# Substitutions in a minibinder against an archaeal OB domain-containing protein

The target is an OB domain-containing protein from Archaea, possibly a single domain of it.

Target sequence: MAEAIETGEQRKRNIAFKLRIGDILKARPITDGDKFLFVELGDKKVARVNILANCVDKYIQDGEKKYASLTVDDASGQIRLKAFGEDIEGLKEVVQGDTLQIIGTVREWNAELYIIPEVVKKVDPRWLLVRKLEIQNSRKDLPEDSNSPLKDMIMQKIKEAETDGGLDIDVIIMDTEASPDLINNEIKSLLEEGLIYEPRPGRLRWLG

The site spans strands bearing the target's aromatic Tyr67, Phe84, Trp109 and Tyr114 and basic Lys82 and Arg107. Loops add Asp34, Glu64 and Lys65, and a helix adds Glu86 and Asp87.

The binder is a helical, 69-residue minibinder that meets this site mainly through helices 2 and 3.

Starting sequence: GIDEEIRILEKLIGMNDNQVFKRAEQYLLQARREGDEDTIDLMYDVMMYAEEGNLDMLRVVLAELRAAQ

The two are predicted to dock like this:
Amino acid sequence: MAEAIETGEQRKRNIAFKLRIGDILKARPITDGDKFLFVELGDKKVARVNILANCVDKYIQDGEKKYASLTVDDASGQIRLKAFGEDIEGLKEVVQGDTLQIIGTVREWNAELYIIPEVVKKVDPRWLLVRKLEIQNSRKDLPEDSNSPLKDMIMQKIKEAETDGGLDIDVIIMDTEASPDLINNEIKSLLEEGLIYEPRPGRLRWLG
Amino acid sequence: GIDEEIRILEKLIGMNDNQVFKRAEQYLLQARREGDEDTIDLMYDVMMYAEEGNLDMLRVVLAELRAAQ
């Protein structure tokens, strides 16, 4: 087992949420003035994350300034890890193409999110699929939020149209009290999750 | 706290990129030992400014902290 180096400190609030990179990037950043605090994803305040991703780029400077940056990709998005000083040692053995389990703290720099890693561990690439399915299953099992589950409403409309051979996106936009941008984002999410498919441009069908 | 953040930035003003980065790393390690999360966060930002060659921003941040005292 690769030993993860943990600091002797434990942050008081701090579940490391199992997420896809795309979820982190879509989440709403929450600040106090100019100070970044966490990202908000549904009802969760996400400061620490647990992700699985492939290393697609690495930069290490091990001179007077000790700095390392990894770009990681889990097919839902890309995010950078940044390590400073003695912390770069945990990244030196990572090579492009490695699959990594990463636990770390989300931070923001110039309106872009990145991760300060606490744990970076090489894992079997098959764990990427397991994590994707695990997260997809937890989303299917979440109770519908009675206040505004736009995604669930759109999914229900598509299911109800199955006897008509599916449902046009334009009809969804016209019949749904939400901005077209929000509707399109939820449709994209449903397509990426494999719950619906687009047999031709602008028309959606339930994949189940 | 904010007083410690101000004190640190005052010491860093005028140093070059390498000096700032190295000193910020030392402050980061101390802040970790003390559990001073605000100083930890600041030191990551300072090291990013030094990596980017953007040390003028240290004066901007110092002014913002002084205004918030």
């Amino acid at each position: 087992m690769a030993e993860a180096i943990e600091t002797g400190e434990q942050r008081k609030r701090n579940i490391a949420f199992k997420l896809r990179i795309g979820d982190i990037l879509k989440a709403r950043p929450i600040t106090d003035g100019d100070k970044f605090l966490f990202v908000e994803l549904g009802d969760k305040k996400v400061a620490r994350v647990n992700i699985l991703a492939n290393c697609v780029d690495k930069y290490i400077q091990d001179g007077e300034k000790k700095y390392a940056s990894l770009t990681v990709d889990d097919a839902s998005g890309q995010i950078r890890l940044k390590a400073f000083g003695e912390d770069i040692e945990g990244l030196k053995e990572v090579v492009q193409g490695d699959t990594l389990q990463i636990i770390g703290t989300v931070r923001e720099w110039n309106a872009e999110l990145y991760i300060i890693p606490e744990v970076v561990k090489k894992v079997d690439p098959r764990w990427l699929l397991v994590r994707k399915l695990e997260i997809q299953n937890s989303r299917k099992d979440l109770p519908e939020d009675s206040n505004s589950p736009l995604k669930d409403m759109i999914m229900q409309k598509i299911k109800e149209a199955e006897t008509d051979g599916g449902l046009d996106i334009d009809v969804i936009i016209m019949d749904t009290e939400a901005s077209p941008d929000l509707i399109n984002n939820e449709i994209k999410s449903l397509l990426e999750e494999g719950l619906i498919y687009e047999p031709r441009p602008g028309r959606l069908r339930w994949l189940g | 706290g904010i007083d410690e953040e101000i004190r640190i930035l005052e010491k860093l003003i005028g140093m070059n990129d390498n000096q700032v980065f190295k000193r910020a790393e030392q402050y980061l390690l101390q802040a970790r030992r003390e559990g001073d999360e605000d100083t930890i966060d600041l030191m990551y930002d300072v090291m990013m400014y030094a990596e980017e060659g953007n040390l003028d921003m240290l004066r901007v941040v110092l002014a913002e902290l002084r205004a918030a005292q």

All structures and outcomes here are computed predictions, with none measured by experiment. Each candidate is built on the running best, initially the starting design.

## Candidate 1: p.Asn18Glu and p.Tyr44Arg

Together, these substitutions sharply reduce predicted affinity for the target. The binder's Asn18, on helix 2, hydrogen-bonds to target Glu64, while its Tyr44, on helix 3, rests against target Phe84, Arg107 and Ile116. The variant cannot be placed reliably. Both new side chains may meet like charges, but their effects cannot be separated.

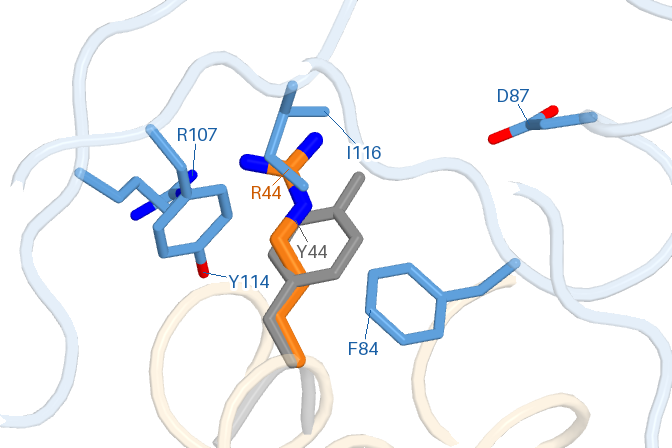
p.Tyr44Arg overlaid on the earlier pose, with the old side chain gray, the new one orange, and target Phe84, Arg107 and Ile116 blue. Throughout, dashed lines are the polar contacts of just the one model drawn; the text counts only contacts that most of the models share.

## Candidate 2: p.Asp45Met

Against the running best, p.Asp45Met likely loses on predicted binding. Asp45, on binder helix 3, lies against target Trp109, and methionine yields no dependable pose. An acid may better suit the neighbourhood of target Arg107.

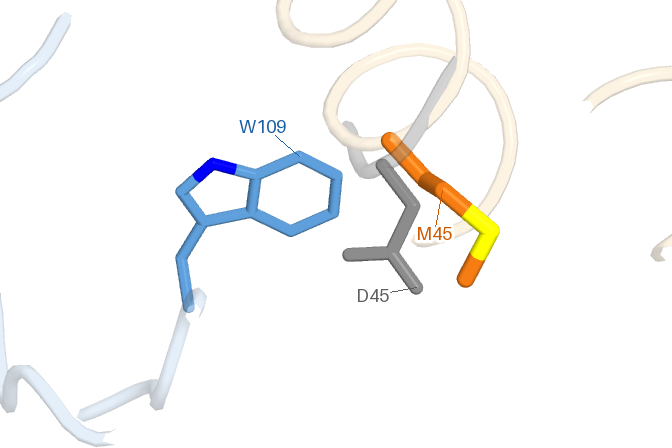
p.Asp45Met beside target Trp109.

## Candidate 3: p.Gly35Tyr and p.Met48Asp

Engineered into the running best, these mutations greatly loosen modelled binding. The binder's loop residue Gly35 only grazes target Glu9, whereas its Met48, on helix 3, covers target Lys82, Phe84 and Trp109. The variant's placement is uncertain. Burying a carboxylate among rings is plausibly costly, though the loop change may contribute.

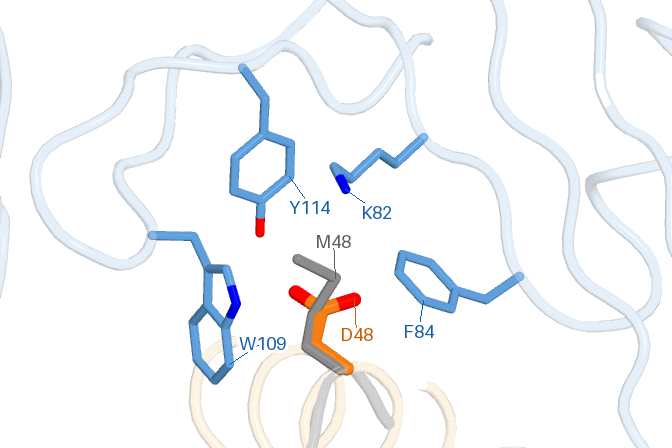
p.Met48Asp overlaid on the earlier pose, with target Lys82, Phe84 and Trp109.

## Candidate 4: p.Met48His

The p.Met48His mutant is expected to bind the target more avidly than the running best. Histidine keeps contact with target Phe84 and Trp109, reaches Tyr114 and hydrogen-bonds to Lys82. A polar ring seems to suit this aromatic patch with its charged edge. Elsewhere, binder Asp41 settles against target Arg107, binder Glu51 leaves target Tyr67, and binder Glu25 nears the like-charged target Glu86. This candidate becomes the running best.

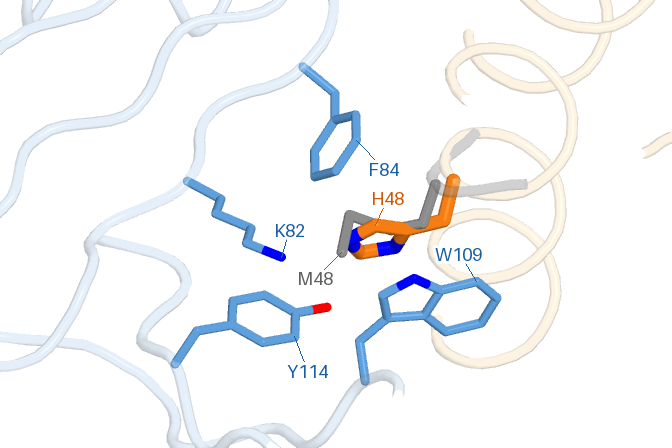
p.Met48His among target Lys82, Phe84, Trp109 and Tyr114.

## Candidate 5: p.Glu25Tyr

For p.Glu25Tyr, the prediction is a probable impairment. On binder helix 2, Glu25 touches target Gly85 and hydrogen-bonds to the Glu86 backbone, despite their like charges. Tyrosine instead lies along target Phe84, Gly85 and Asp87 and hydrogen-bonds to Asp87. Losing the backbone bond may outweigh the added packing.

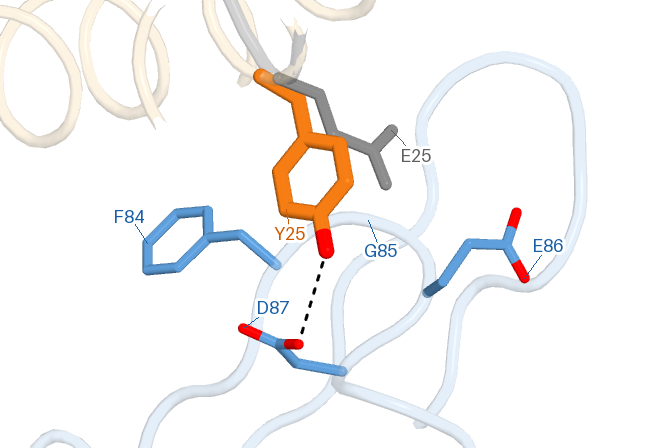
p.Glu25Tyr with target Phe84, Gly85, Glu86 and Asp87.

## Candidate 6: p.His48Phe

The p.His48Phe substitution greatly reduces computed affinity, and no reliable pose emerges. Phenylalanine retains a ring but cannot reproduce histidine's hydrogen bond to target Lys82. Methionine also lacks that bond yet docks, so the larger, rigid ring may fit poorly too.

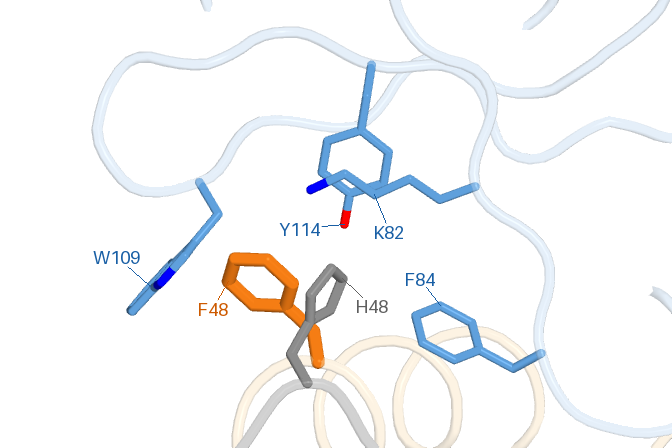
p.His48Phe among target Lys82, Phe84, Trp109 and Tyr114.

## Candidate 7: p.Glu25Asp and p.Arg32Tyr

Against the running best, this pair likely loses heavily on predicted binding. On binder helix 2, Glu25 bonds to the backbone of target Glu86, and Arg32 forms a salt bridge with target Asp87. The new contacts are unresolved. Aspartate may fall short, and tyrosine lacks the positive charge, so either could be responsible.

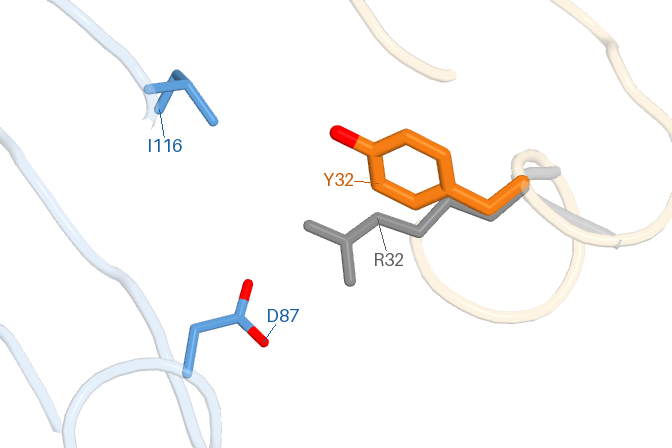
p.Arg32Tyr overlaid on the earlier pose, with target Asp87 and Ile116.

## Candidate 8: p.Tyr44Asp

Engineered into the running best, p.Tyr44Asp severely loosens predicted binding, leaving no trustworthy pose. A short acid probably cannot replace the broad surface that tyrosine presents to target Phe84, Arg107 and Ile116.

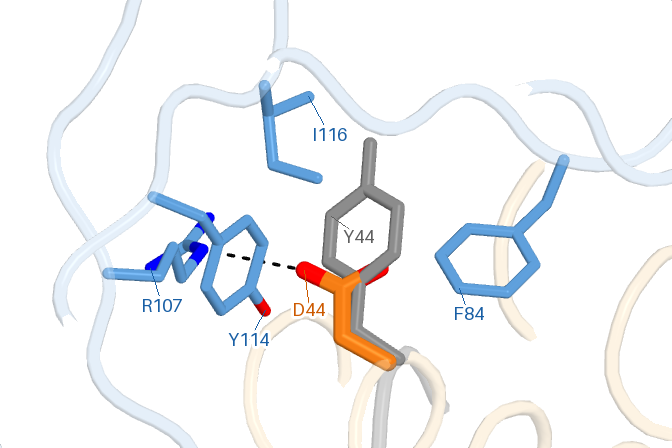
p.Tyr44Asp with target Phe84, Arg107 and Ile116.

## Candidate 9: p.Ala50Gln

The p.Ala50Gln mutant is expected to bind far less avidly than the running best. The backbone of Ala50, on binder helix 3, hydrogen-bonds to target Lys65, which glutamine merely brushes. Binder Asn18 also loses its hold on target Glu64, although binder Glu51 regains target Tyr67. The extra bulk may shift the binder against this target loop.

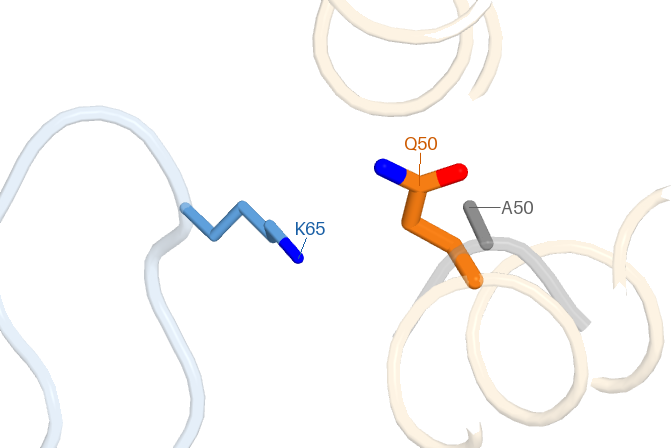
p.Ala50Gln beside target Lys65.

## Candidate 10: p.Tyr44Leu

For p.Tyr44Leu, the prediction is a probable large impairment, with no settled binding mode. Leucine is hydrophobic, so the result suggests that contact with target Phe84, Arg107 and Ile116 also depends on tyrosine's size or flat ring.

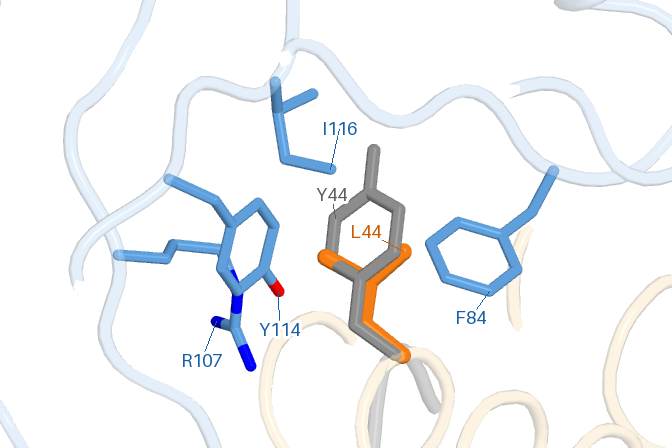
p.Tyr44Leu with target Phe84, Arg107 and Ile116.

## Candidate 11: p.Tyr44Glu

The p.Tyr44Glu substitution strongly reduces predicted affinity. Glutamate could in principle pair with target Arg107, but no convincing complex forms. As with the other replacements here, lost aromatic packing is the likely cause.

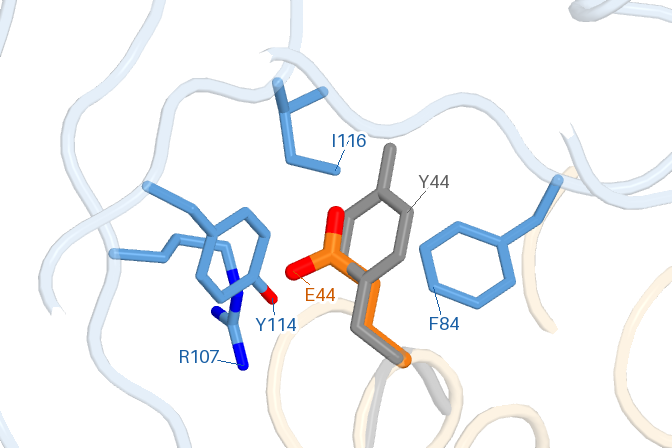
p.Tyr44Glu overlaid on the earlier pose, with target Phe84, Arg107 and Ile116.

## Candidate 12: p.Phe21Tyr and p.His48Asp

Against the running best, this pair likely loses on computed binding by a wide margin. Phe21, on binder helix 2, nestles against target Lys65, Lys66 and Phe84, while binder His48 links target Lys82 to the aromatic patch. The variant has no reliable placement. Aspartate at 48 is again suspect, but it never appears alone, and the added hydroxyl at 21 may also interfere.

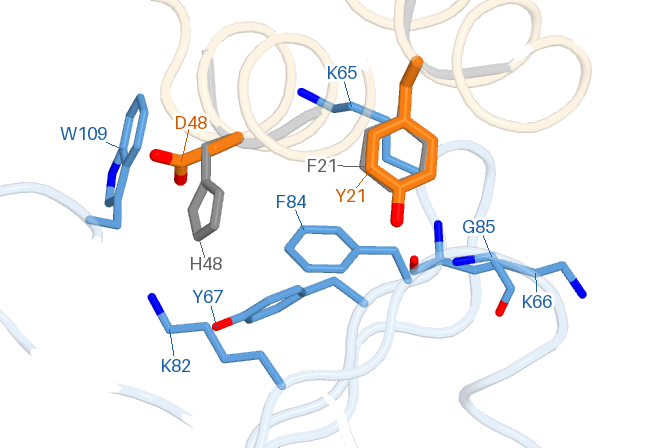
p.Phe21Tyr and p.His48Asp overlaid on the earlier pose, with target Lys65, Lys66, Lys82, Phe84 and Trp109.

## Candidate 13: p.Asp45Glu

Engineered into the running best, p.Asp45Glu greatly loosens modelled binding. In the running best, Asp45 forms a salt bridge with target Arg107 as well as touching Trp109. Glutamate keeps the charge yet gives no dependable pose, suggesting that length matters here.

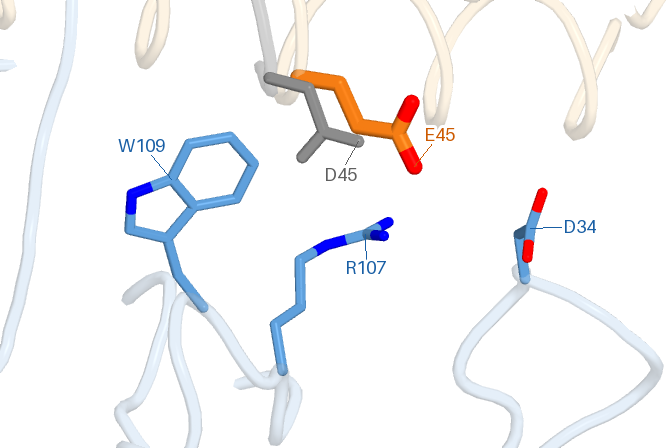
p.Asp45Glu with target Asp34, Arg107 and Trp109.

## Candidate 14: p.Glu51Leu

The p.Glu51Leu mutant is expected to bind far more avidly than the running best. On binder helix 3, glutamate's hydrogen bond to target Gln61 gives way to leucine packing against target Lys65, Tyr67 and Phe84. Binder Lys22 also gains a salt bridge with target Glu64. The rings and lysine's hydrocarbon stem probably favor a nonpolar partner, which sheds water more cheaply than a carboxylate. This candidate becomes the running best.

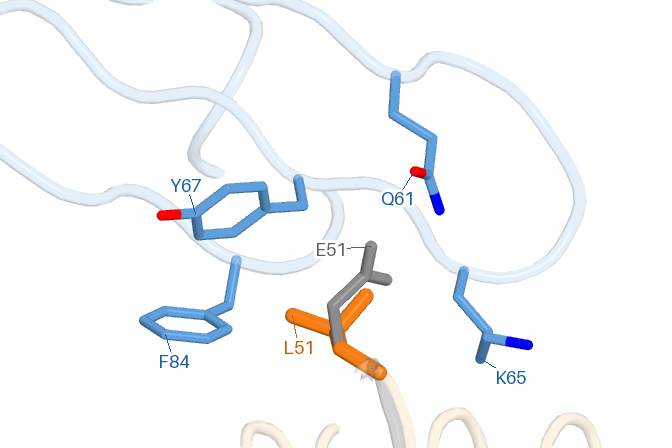
p.Glu51Leu with target Gln61, Lys65, Tyr67 and Phe84.

## Candidate 15: p.Glu52Asp and p.Val60Ile

For this pair, the prediction is a probable wash. Glu52, on binder helix 3, leans on and hydrogen-bonds to target Trp109, which aspartate scarcely reaches. Binder position 60, on helix 4, makes no lasting target contact either way. The hydrogen bond seems dispensable, unless isoleucine compensates indirectly. Neither substitution is kept.

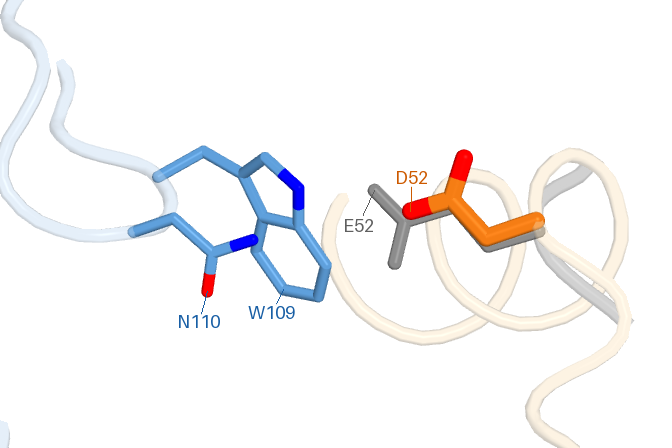
p.Glu52Asp beside target Trp109 and Asn110.

## Candidate 16: p.Arg32Gly

The p.Arg32Gly substitution reduces predicted affinity. The salt bridge to target Asp87 disappears, and glycine offers no stable contact in return. That loss probably explains the decline, though glycine may also destabilize the helix.

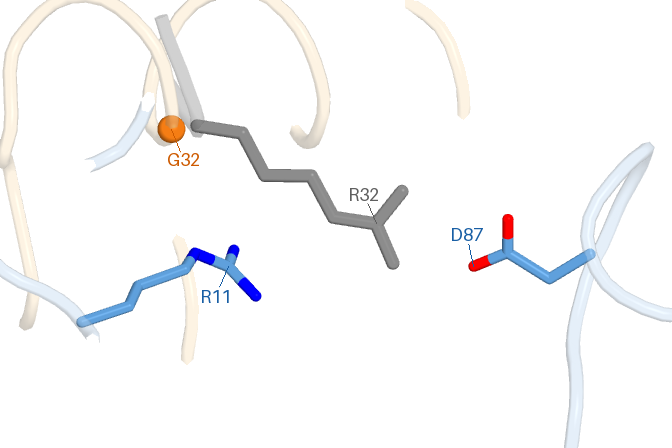
p.Arg32Gly with target Arg11 and Asp87.

## Candidate 17: p.Glu25Tyr and p.Glu64Lys

Against the running best, this pair likely wins on predicted binding. On binder helix 4, Lys64 turns a like-charge encounter with target Asp34 into a salt bridge. Binder Tyr25 lies along target Phe84 through Asp87, hydrogen-bonding to Asp87 and, this time, to the Glu86 backbone. Tyrosine's poorer showing alone points toward lysine as the source of the gain, but that comparison lacks binder Leu51, and lysine is never tested separately. Both substitutions enter the running best.

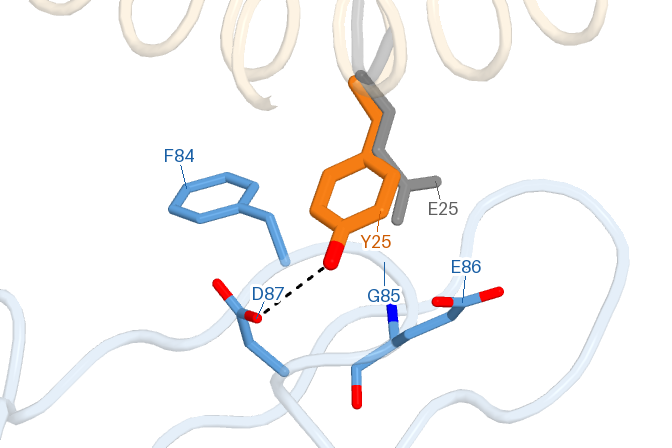
p.Glu25Tyr with target Phe84, Gly85, Glu86 and Asp87.

## Candidate 18: p.Asp41Gln

Engineered into the running best, p.Asp41Gln roughly preserves predicted binding. Asp41, on binder helix 3, forms salt bridges with target Arg11 and Arg107, whereas glutamine touches target Phe36 and hydrogen-bonds to its backbone. Binder Glu37 picks up a salt bridge with target Arg107, and binder Asp38 presses against target Lys35, perhaps offsetting the loss. The substitution is not kept.

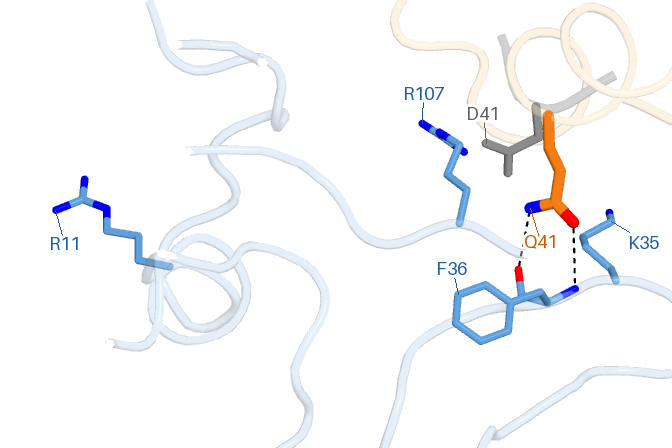
p.Asp41Gln with target Arg11, Lys35, Phe36 and Arg107.

## The resulting design and what the target favors

The best design overall is candidate 17, carrying p.Glu25Tyr, p.Met48His, p.Glu51Leu and p.Glu64Lys. Its interface is confidently modelled, and it is predicted to bind far better than the start.

Final sequence: GIDEEIRILEKLIGMNDNQVFKRAYQYLLQARREGDEDTIDLMYDVMHYALEGNLDMLRVVLAKLRAAQ

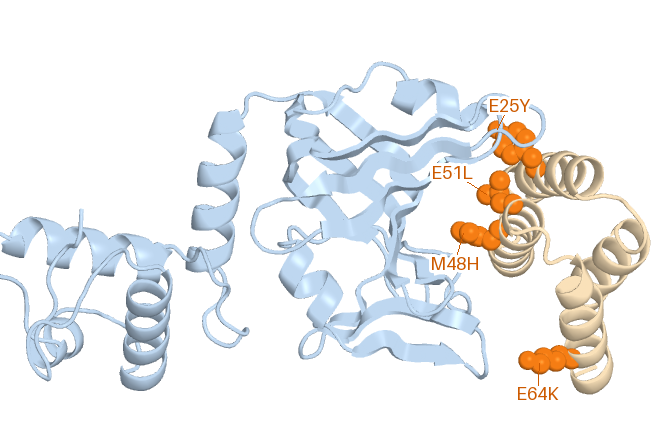
The final complex, with the target pale blue, the binder pale orange and side chains that differ from the start as orange spheres.

The predictions favor a binder that surrounds target Phe84 and covers the neighbouring rings. On helix 3, this means tyrosine at 44, a hydrogen-bonding histidine at 48 and a nonpolar leucine at 51. Binder Phe21 joins this core from helix 2, though its contribution is not isolated.

Around the core, they favor complementary charges: binder Arg32 opposite target Asp87, and the short binder Asp45 opposite target Arg107. Binder Lys64, facing target Asp34, is favored in combination with binder Tyr25. Binder positions 41, 52 and 60 appear to tolerate the modest changes tried.

In the binder, the predictions argue against trading Tyr44 for leucine or a charged residue, placing phenylalanine or probably aspartate at 48, lengthening Asp45, enlarging Ala50 to glutamine, or removing the Arg32 side chain.